Designing a helical minibinder against a TlpA family disulfide reductase

A surface that mixes nonpolar rings with charged side chains and exposed backbone poses a double problem. A binder must cover the rings closely while supplying partners for any polar groups it takes out of water. The target here, a TlpA family protein disulfide reductase from Bacteroidota, presents such a surface. All structures and binding effects below are predictions from evaluating modelled interfaces, not measurements.

Target sequence: MKKIYFTAFLFIIVTGFLHAQDDSSTLVRVGDSAPAFTCATIDGKSIDISKLNGKIILINFFATWCPPCLAELPELQKDIWEPYSDRSDFVLLIVGREHTQAEVEAFIEKKKFTMPFVPDPNRAIFKLYATQNIPRNVVIGKDGKILFQSMGYSEEEFIKLKELLAKVLD

Starting binder, with 81 residues and three helices: MKKKLTKKQRKQLKFYIMMKFQDIDEEIGTPEPRKEREKLYKDYFKKLKGLSDEKLIKLYEILKKLLKLIKEEKKKKKKKQ

Predicted starting complex, target first:
Amino acid sequence: MKKIYFTAFLFIIVTGFLHAQDDSSTLVRVGDSAPAFTCATIDGKSIDISKLNGKIILINFFATWCPPCLAELPELQKDIWEPYSDRSDFVLLIVGREHTQAEVEAFIEKKKFTMPFVPDPNRAIFKLYATQNIPRNVVIGKDGKILFQSMGYSEEEFIKLKELLAKVLD
Amino acid sequence: MKKKLTKKQRKQLKFYIMMKFQDIDEEIGTPEPRKEREKLYKDYFKKLKGLSDEKLIKLYEILKKLLKLIKEEKKKKKKKQ
Repeated sequence: MKKIYFTAFLFIIVTGFLHAQDDSSTLVRVGDSAPAFTCATIDGKSIDISKLNGKIILINFFATWCPPCLAELPELQKDIWEPYSDRSDFVLLIVGREHTQAEVEAFIEKKKFTMPFVPDPNRAIFKLYATQNIPRNVVIGKDGKILFQSMGYSEEEFIKLKELLAKVLD
Repeated sequence: MKKKLTKKQRKQLKFYIMMKFQDIDEEIGTPEPRKEREKLYKDYFKKLKGLSDEKLIKLYEILKKLLKLIKEEKKKKKKKQ
């Protein structure tokens, strides 16, 4: 039974073993050309990443059950979206990994966010950038190359993201 | 002398623990319906509130080691194909 599975997982005490160094879940590197995709925001705007040359693009990946994601999103809105949303050279996409449009709409209504959200019910967008781990932030430069990527949420990494955006949106 | 976490460090460590729960869950392929999984994650996060700083640190180290073990076992299975 699935509850027994989770309970056994939480209480398993694993003695140390020698392990081979595991691979990264990150599929993109700073300096790479960003993987292209198309998407639609929940308000119906169609976006093709390959046609956004000349713009700085911030992609965030989240899920509604992800506590560090939920801590980050209000800071993203306050410190990034609100200052930069009026700029013609900035695009923000908040991608709901494994979420349908209806689930994203319900989440936005409940949380009162104003940022542009994108459903990604099959991980079609997420799988281009990573195999697992959220939240993630990816910044794509005006030339279509990745300037920044992060995995997880910490205040230090969020400050680095803000400093990069301030620099490139000068 | 035992390391004490600031309130900010303790919050951050709880987030790292939750990321490791998600990582391990994805590696083992839990068949739980997504909404029940979401409820379990909220319950897990709430339970971290009651752990001492030392227990949070130890839990995080255990989860990191467990994730590596799971990935290693998956690599061995792929090599035997």

Initially, the binder's first helix lies across target Pro67, Pro68 and Tyr153, its second covers target Trp65, and its third meets target Phe9. Each variant is made from the best design so far, the incumbent, and compared with it.

K8A/K75R leaves predicted affinity about unchanged and is not kept. In helix 1, alanine removes the binder's salt bridge to target Glu155, which therefore seems dispensable. Binder position 75, in helix 3, has no stable partner before or after.

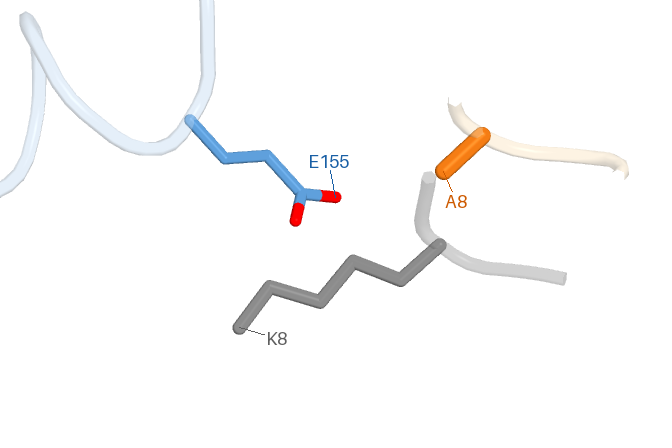
K8A beside target Glu155, with the old side chain gray, the new one orange and target residues blue. Only one of the repeated predictions is pictured each time, with dashes for its possible hydrogen bonds; the text goes by what most predictions agree on, which may be fewer bonds.

M19Q/D23E greatly outperforms the incumbent in silico and replaces it. In helix 1, binder Met19 rested against target Gly152, whereas Gln19 only grazes the target. Binder Glu23 gains packing and a hydrogen bond with target Asn133, which aspartate scarcely reached. The extra methylene may supply useful reach, but the pose moves and neither edit is isolated.

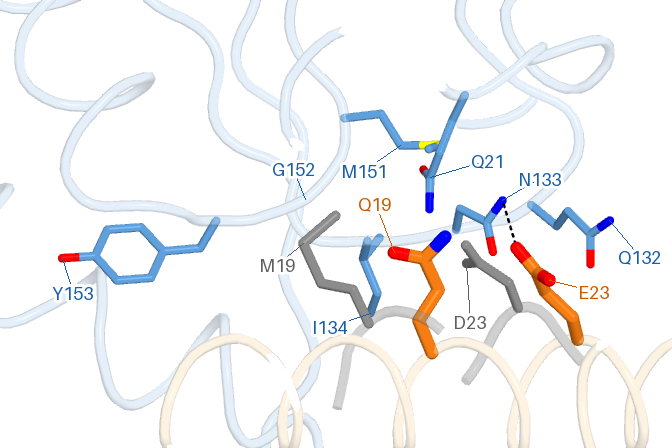
M19Q/D23E near target Gln132, Asn133, Met151 and Gly152.

With K3I/F45Y, predicted affinity increases, and both edits are carried forward. The binder's loop residue Ile3 brushes target Leu10, where lysine had no lasting contact. In helix 2, binder Tyr45 covers target Pro67 as phenylalanine did. These contacts do not explain the gain.

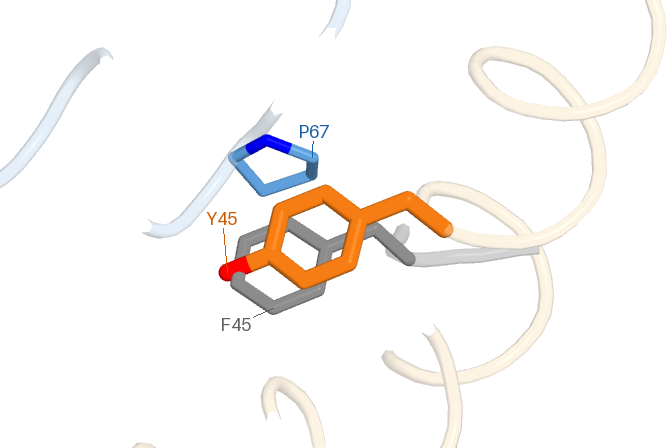
F45Y beside target Pro67.

K20S/Y41W is predicted to be tolerated, without gain, so the incumbent stays. Binder position 20 makes no stable contact either way. At binder position 41, in helix 2, either aromatic ring lies against target Trp65, and the larger apparently adds little.

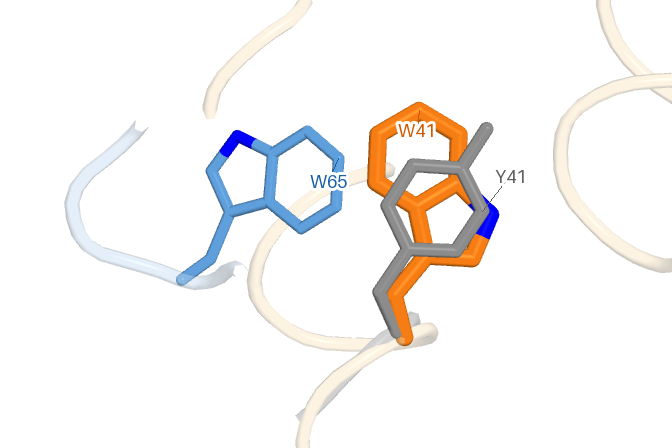
Y41W beside target Trp65.

The predicted effect of F15W/E38L is strongly negative, and the pair is dropped. Binder Trp15 meets the same target residues as phenylalanine (Pro67, Pro68, Ala71 and Tyr153), and binder Leu38 stays on target Trp65. However, the binder shifts, losing its Lys8 salt bridges and Glu23 hydrogen bond while gaining other polar contacts. The indole may be too bulky here.

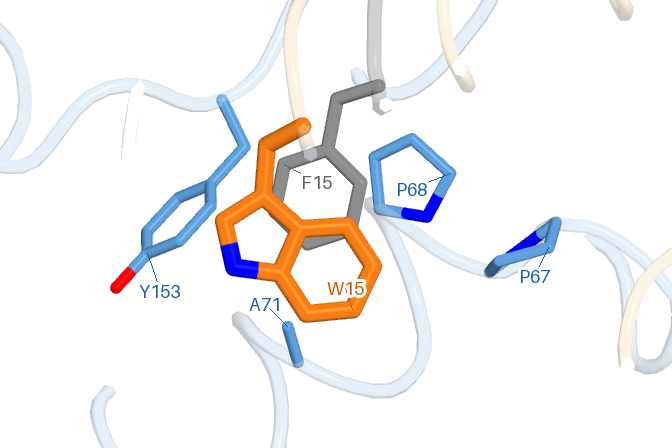
F15W among target Pro67, Pro68, Ala71 and Tyr153.

F15L/I57V is predicted to be advantageous and becomes the incumbent. Binder Leu15 keeps target Pro67, Ala71 and Tyr153 but releases Pro68, while binder position 57 has no regular target partner. Binder Gln12 gains a hydrogen bond to the target's Glu155 backbone, although binder Glu23 and Glu26 each lose a polar contact. A smaller hydrophobe plausibly lets helix 1 settle better.

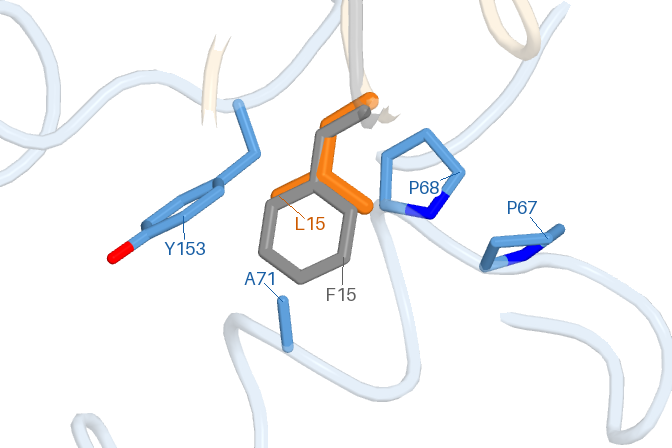
F15L near target Pro67, Pro68, Ala71 and Tyr153, with the old binder overlaid on the new pose.

F21I/E27T performs about level with the incumbent in silico and is set aside. In helix 1, binder Ile21 loses the ring's contact with target Phe9, while binder Thr27 preserves the hydrogen bond to target Gln132. That bond seems not to need a charge.

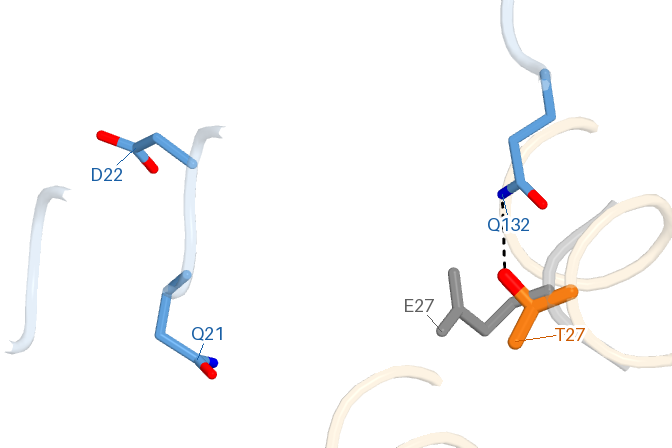
E27T near target Gln21, Asp22 and Gln132.

With E26Q/K77S, predicted affinity decreases sharply, and the incumbent stands. Binder Glu26, in helix 1, paired with target Arg97 and bonded to the target's Asn133 backbone. Neutral glutamine does neither, though it stays against target Gln132. Binder Lys77 only skimmed target Leu18, so the missing carboxylate is the likelier cause.

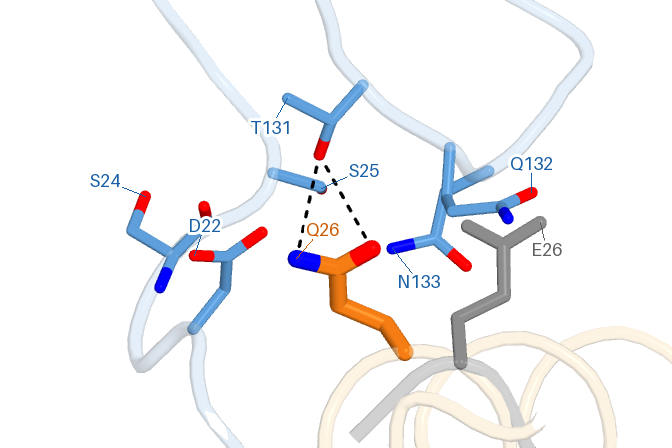
E26Q near target Ser25, Gln132 and Asn133, with the old binder overlaid on the new pose.

Q22N/I28L underperforms in silico and is discarded. In helix 1, binder Gln22 touched target Trp65, Asn133 and Ile134 and bonded to the Ile134 backbone. Asparagine keeps only Trp65, perhaps because it is too short. Binder Leu28 also loses isoleucine's contact with target Ile13, so either edit could be responsible.

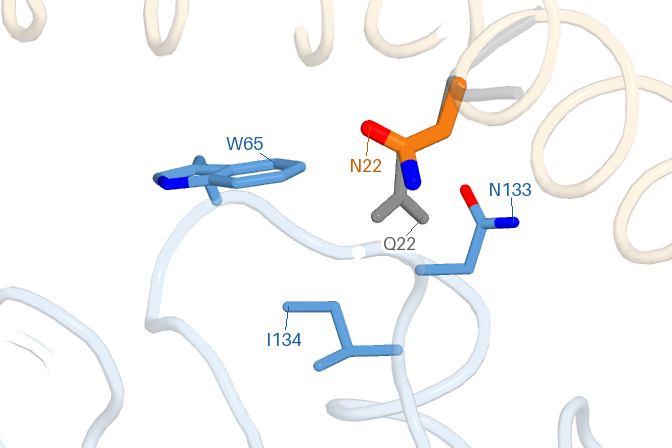
Q22N near target Trp65, Asn133 and Ile134, with the old binder overlaid on the new pose.

For K8R/I70A, the predicted effect is neutral, and neither edit is kept. Binder Arg8 maintains the salt bridge to target Glu155. In helix 3, binder Ala70 gives up packing against target Leu18 at no evident cost.

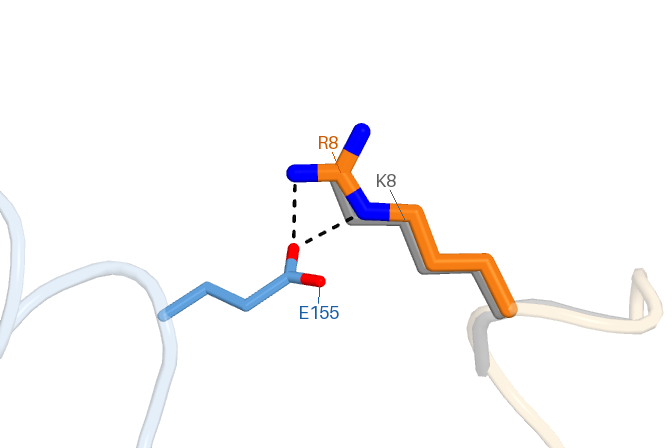
K8R beside target Glu155, with the old binder overlaid on the new pose.

E32I/K74S is predicted to be tolerated but does not displace the incumbent. The loop edit removes contact with target Tyr5, and the helix 3 edit removes contacts with target Ala20 and Gln21, including a backbone hydrogen bond. These interactions appear to contribute little.

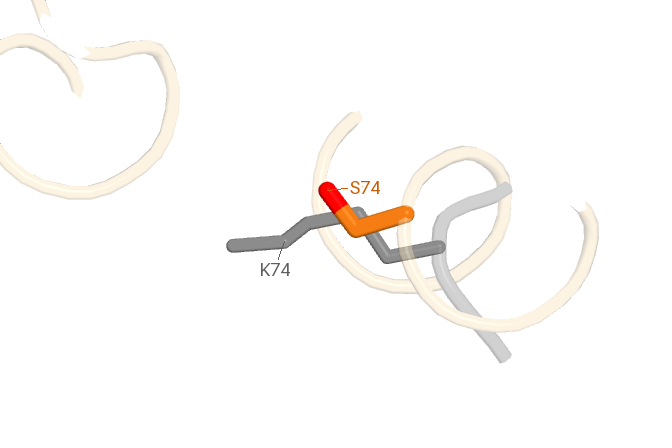
K74S with the old binder overlaid on the new pose and no target residue near enough to draw.

Q22I/Y45I leaves predicted affinity much the same and is not adopted. Binder Ile22 cannot hydrogen-bond through its side chain, but it lies against target Trp65, Cys66 and Pro68. Binder Ile45 still covers target Pro67. Nonpolar packing may compensate for the lost bond to target Ile134.

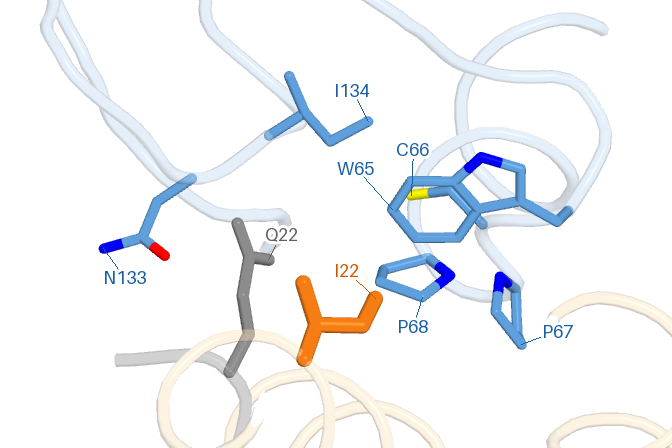
Q22I among target Trp65, Cys66, Pro68 and Ile134.

E23R/R34N is predicted to be damaging and is dropped. Binder Arg23 trades packing against target Met151 for a salt bridge to target Asp22. In helix 2, binder Asn34 keeps hydrogen bonds to target Glu98 and His99 and adds one to Trp65, but arginine's salt bridge to target Glu103 becomes a hydrogen bond. Charge may matter more here than added contacts.

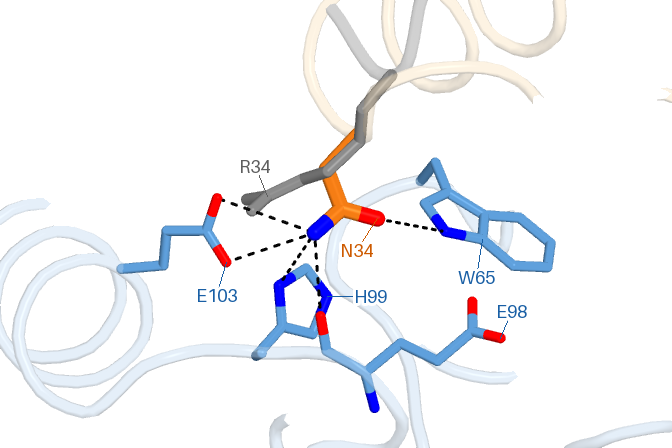
R34N near target Trp65, Glu98, His99 and Glu103, with the old binder overlaid on the new pose.

K8D/I70A roughly matches the incumbent in silico and is not retained. The binder loses both its salt bridge to target Glu155 and its contact with target Leu18. Tolerance even of charge reversal suggests that binder position 8 is permissive.

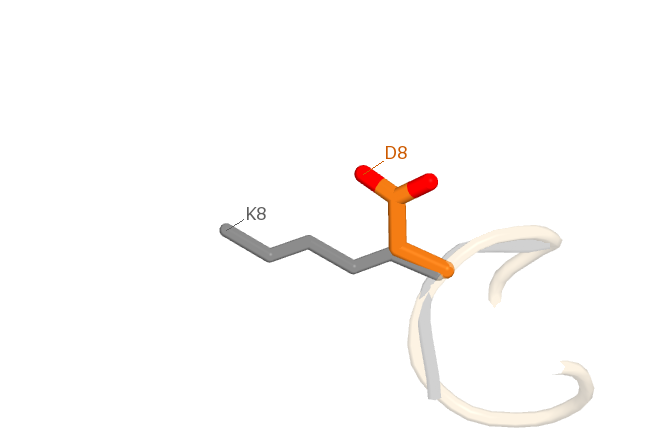
K8D with the old binder overlaid on the new pose and no target residue within drawing range.

The predicted effect of E26T/K42I is negative, so the incumbent remains. Binder Thr26 hydrogen-bonds to target Asn133 but cannot form a salt bridge with target Arg97. In helix 2, binder Ile42 packs more fully against target Trp65 than lysine did. The lost negative charge is again a plausible cause.

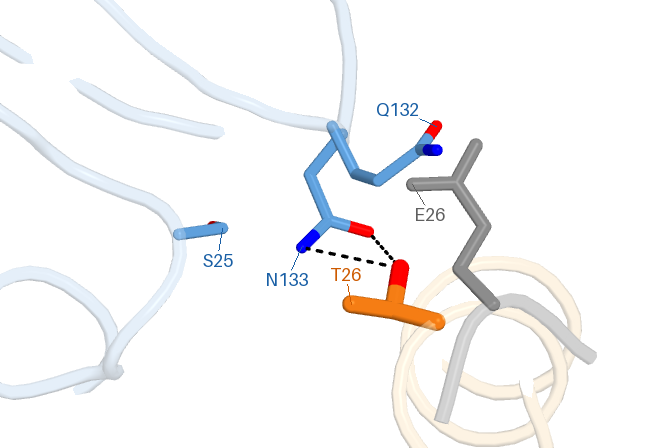
E26T near target Ser25, Gln132 and Asn133, with the old binder overlaid on the new pose.

L15F/R34F underperforms badly in silico and is rejected. Binder Phe15 regains target Pro68, but binder Gln12 and Gln19 lose bonds to the target backbone at Glu155 and Ile134. Binder Phe34 lies against target Trp65, His99 and Glu103 without arginine's polar bonds, probably leaving the acid poorly compensated. Both edits may contribute.

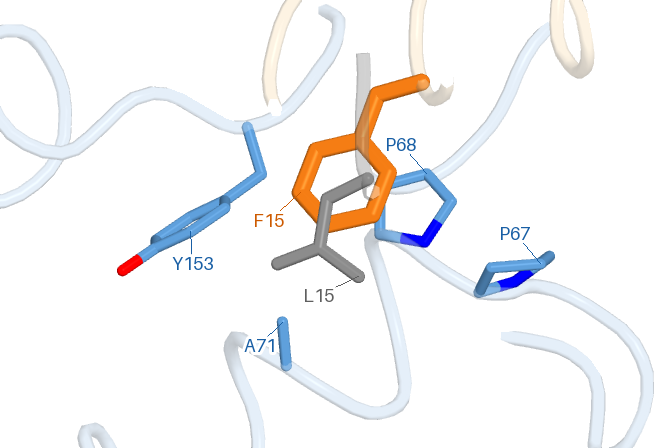
L15F among target Pro67, Pro68, Ala71 and Tyr153.

Q19R/L66A is predicted to be severely damaging and is not kept. Binder Gln19 had rested on target Pro68 and bonded to the target's Ile134 backbone, while binder Leu66 met target Ile13. The variant yields no reliable binding geometry, so its contacts are unknown. Arginine may fit poorly, or alanine may weaken helix 3 packing.

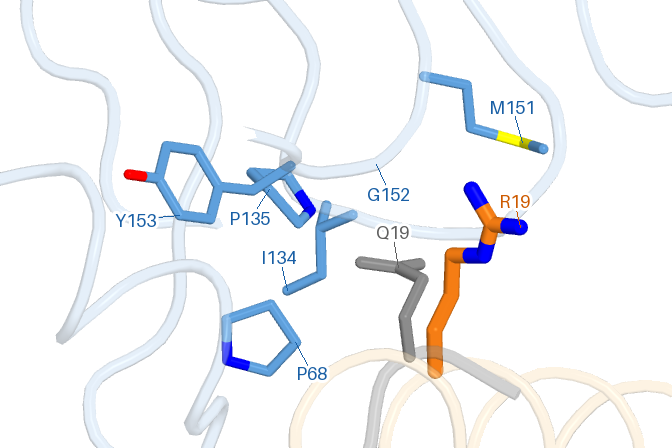
Q19R near target Pro68, Ile134, Pro135 and Met151.

The best design carries K3I/F15L/M19Q/D23E/F45Y/I57V. It greatly outperforms the start in silico, and its interface is modelled with confidence.

Final sequence: MKIKLTKKQRKQLKLYIMQKFQEIDEEIGTPEPRKEREKLYKDYYKKLKGLSDEKLVKLYEILKKLLKLIKEEKKKKKKKQ

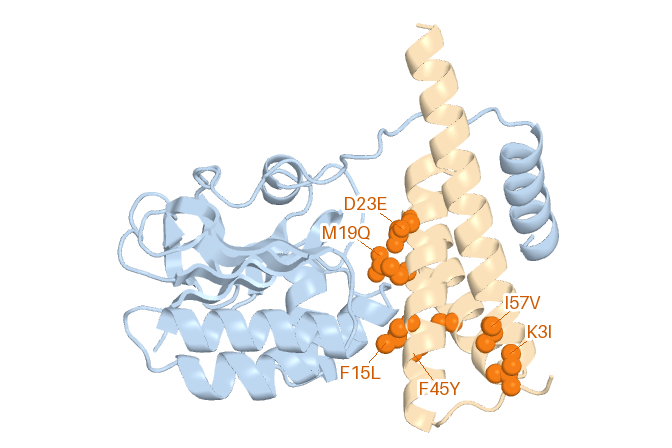
The final complex, with the target pale blue, the binder pale orange and side chains changed from the start as orange spheres.

The predictions favor a binder that covers target Trp65 and Pro67 and surrounds them with matched polar groups, although paired edits make each preference an inference. On helix 1, they favor a moderate hydrophobe such as leucine at position 15, glutamine at 19 facing the target backbone, and glutamate at 23. Binder position 22 accepts glutamine or isoleucine. The clearest charge preferences are binder Glu26 opposite target Arg97 and binder Arg34 opposite target Glu103. On helix 2, tyrosine or tryptophan suits position 41, and tyrosine or isoleucine suits 45. Binder positions 8, 32, 70 and 74 appear forgiving. The predictions argue against aromatic bulk at binder position 15, arginine at 19, asparagine at 22, and removing the charge at 26 or 34.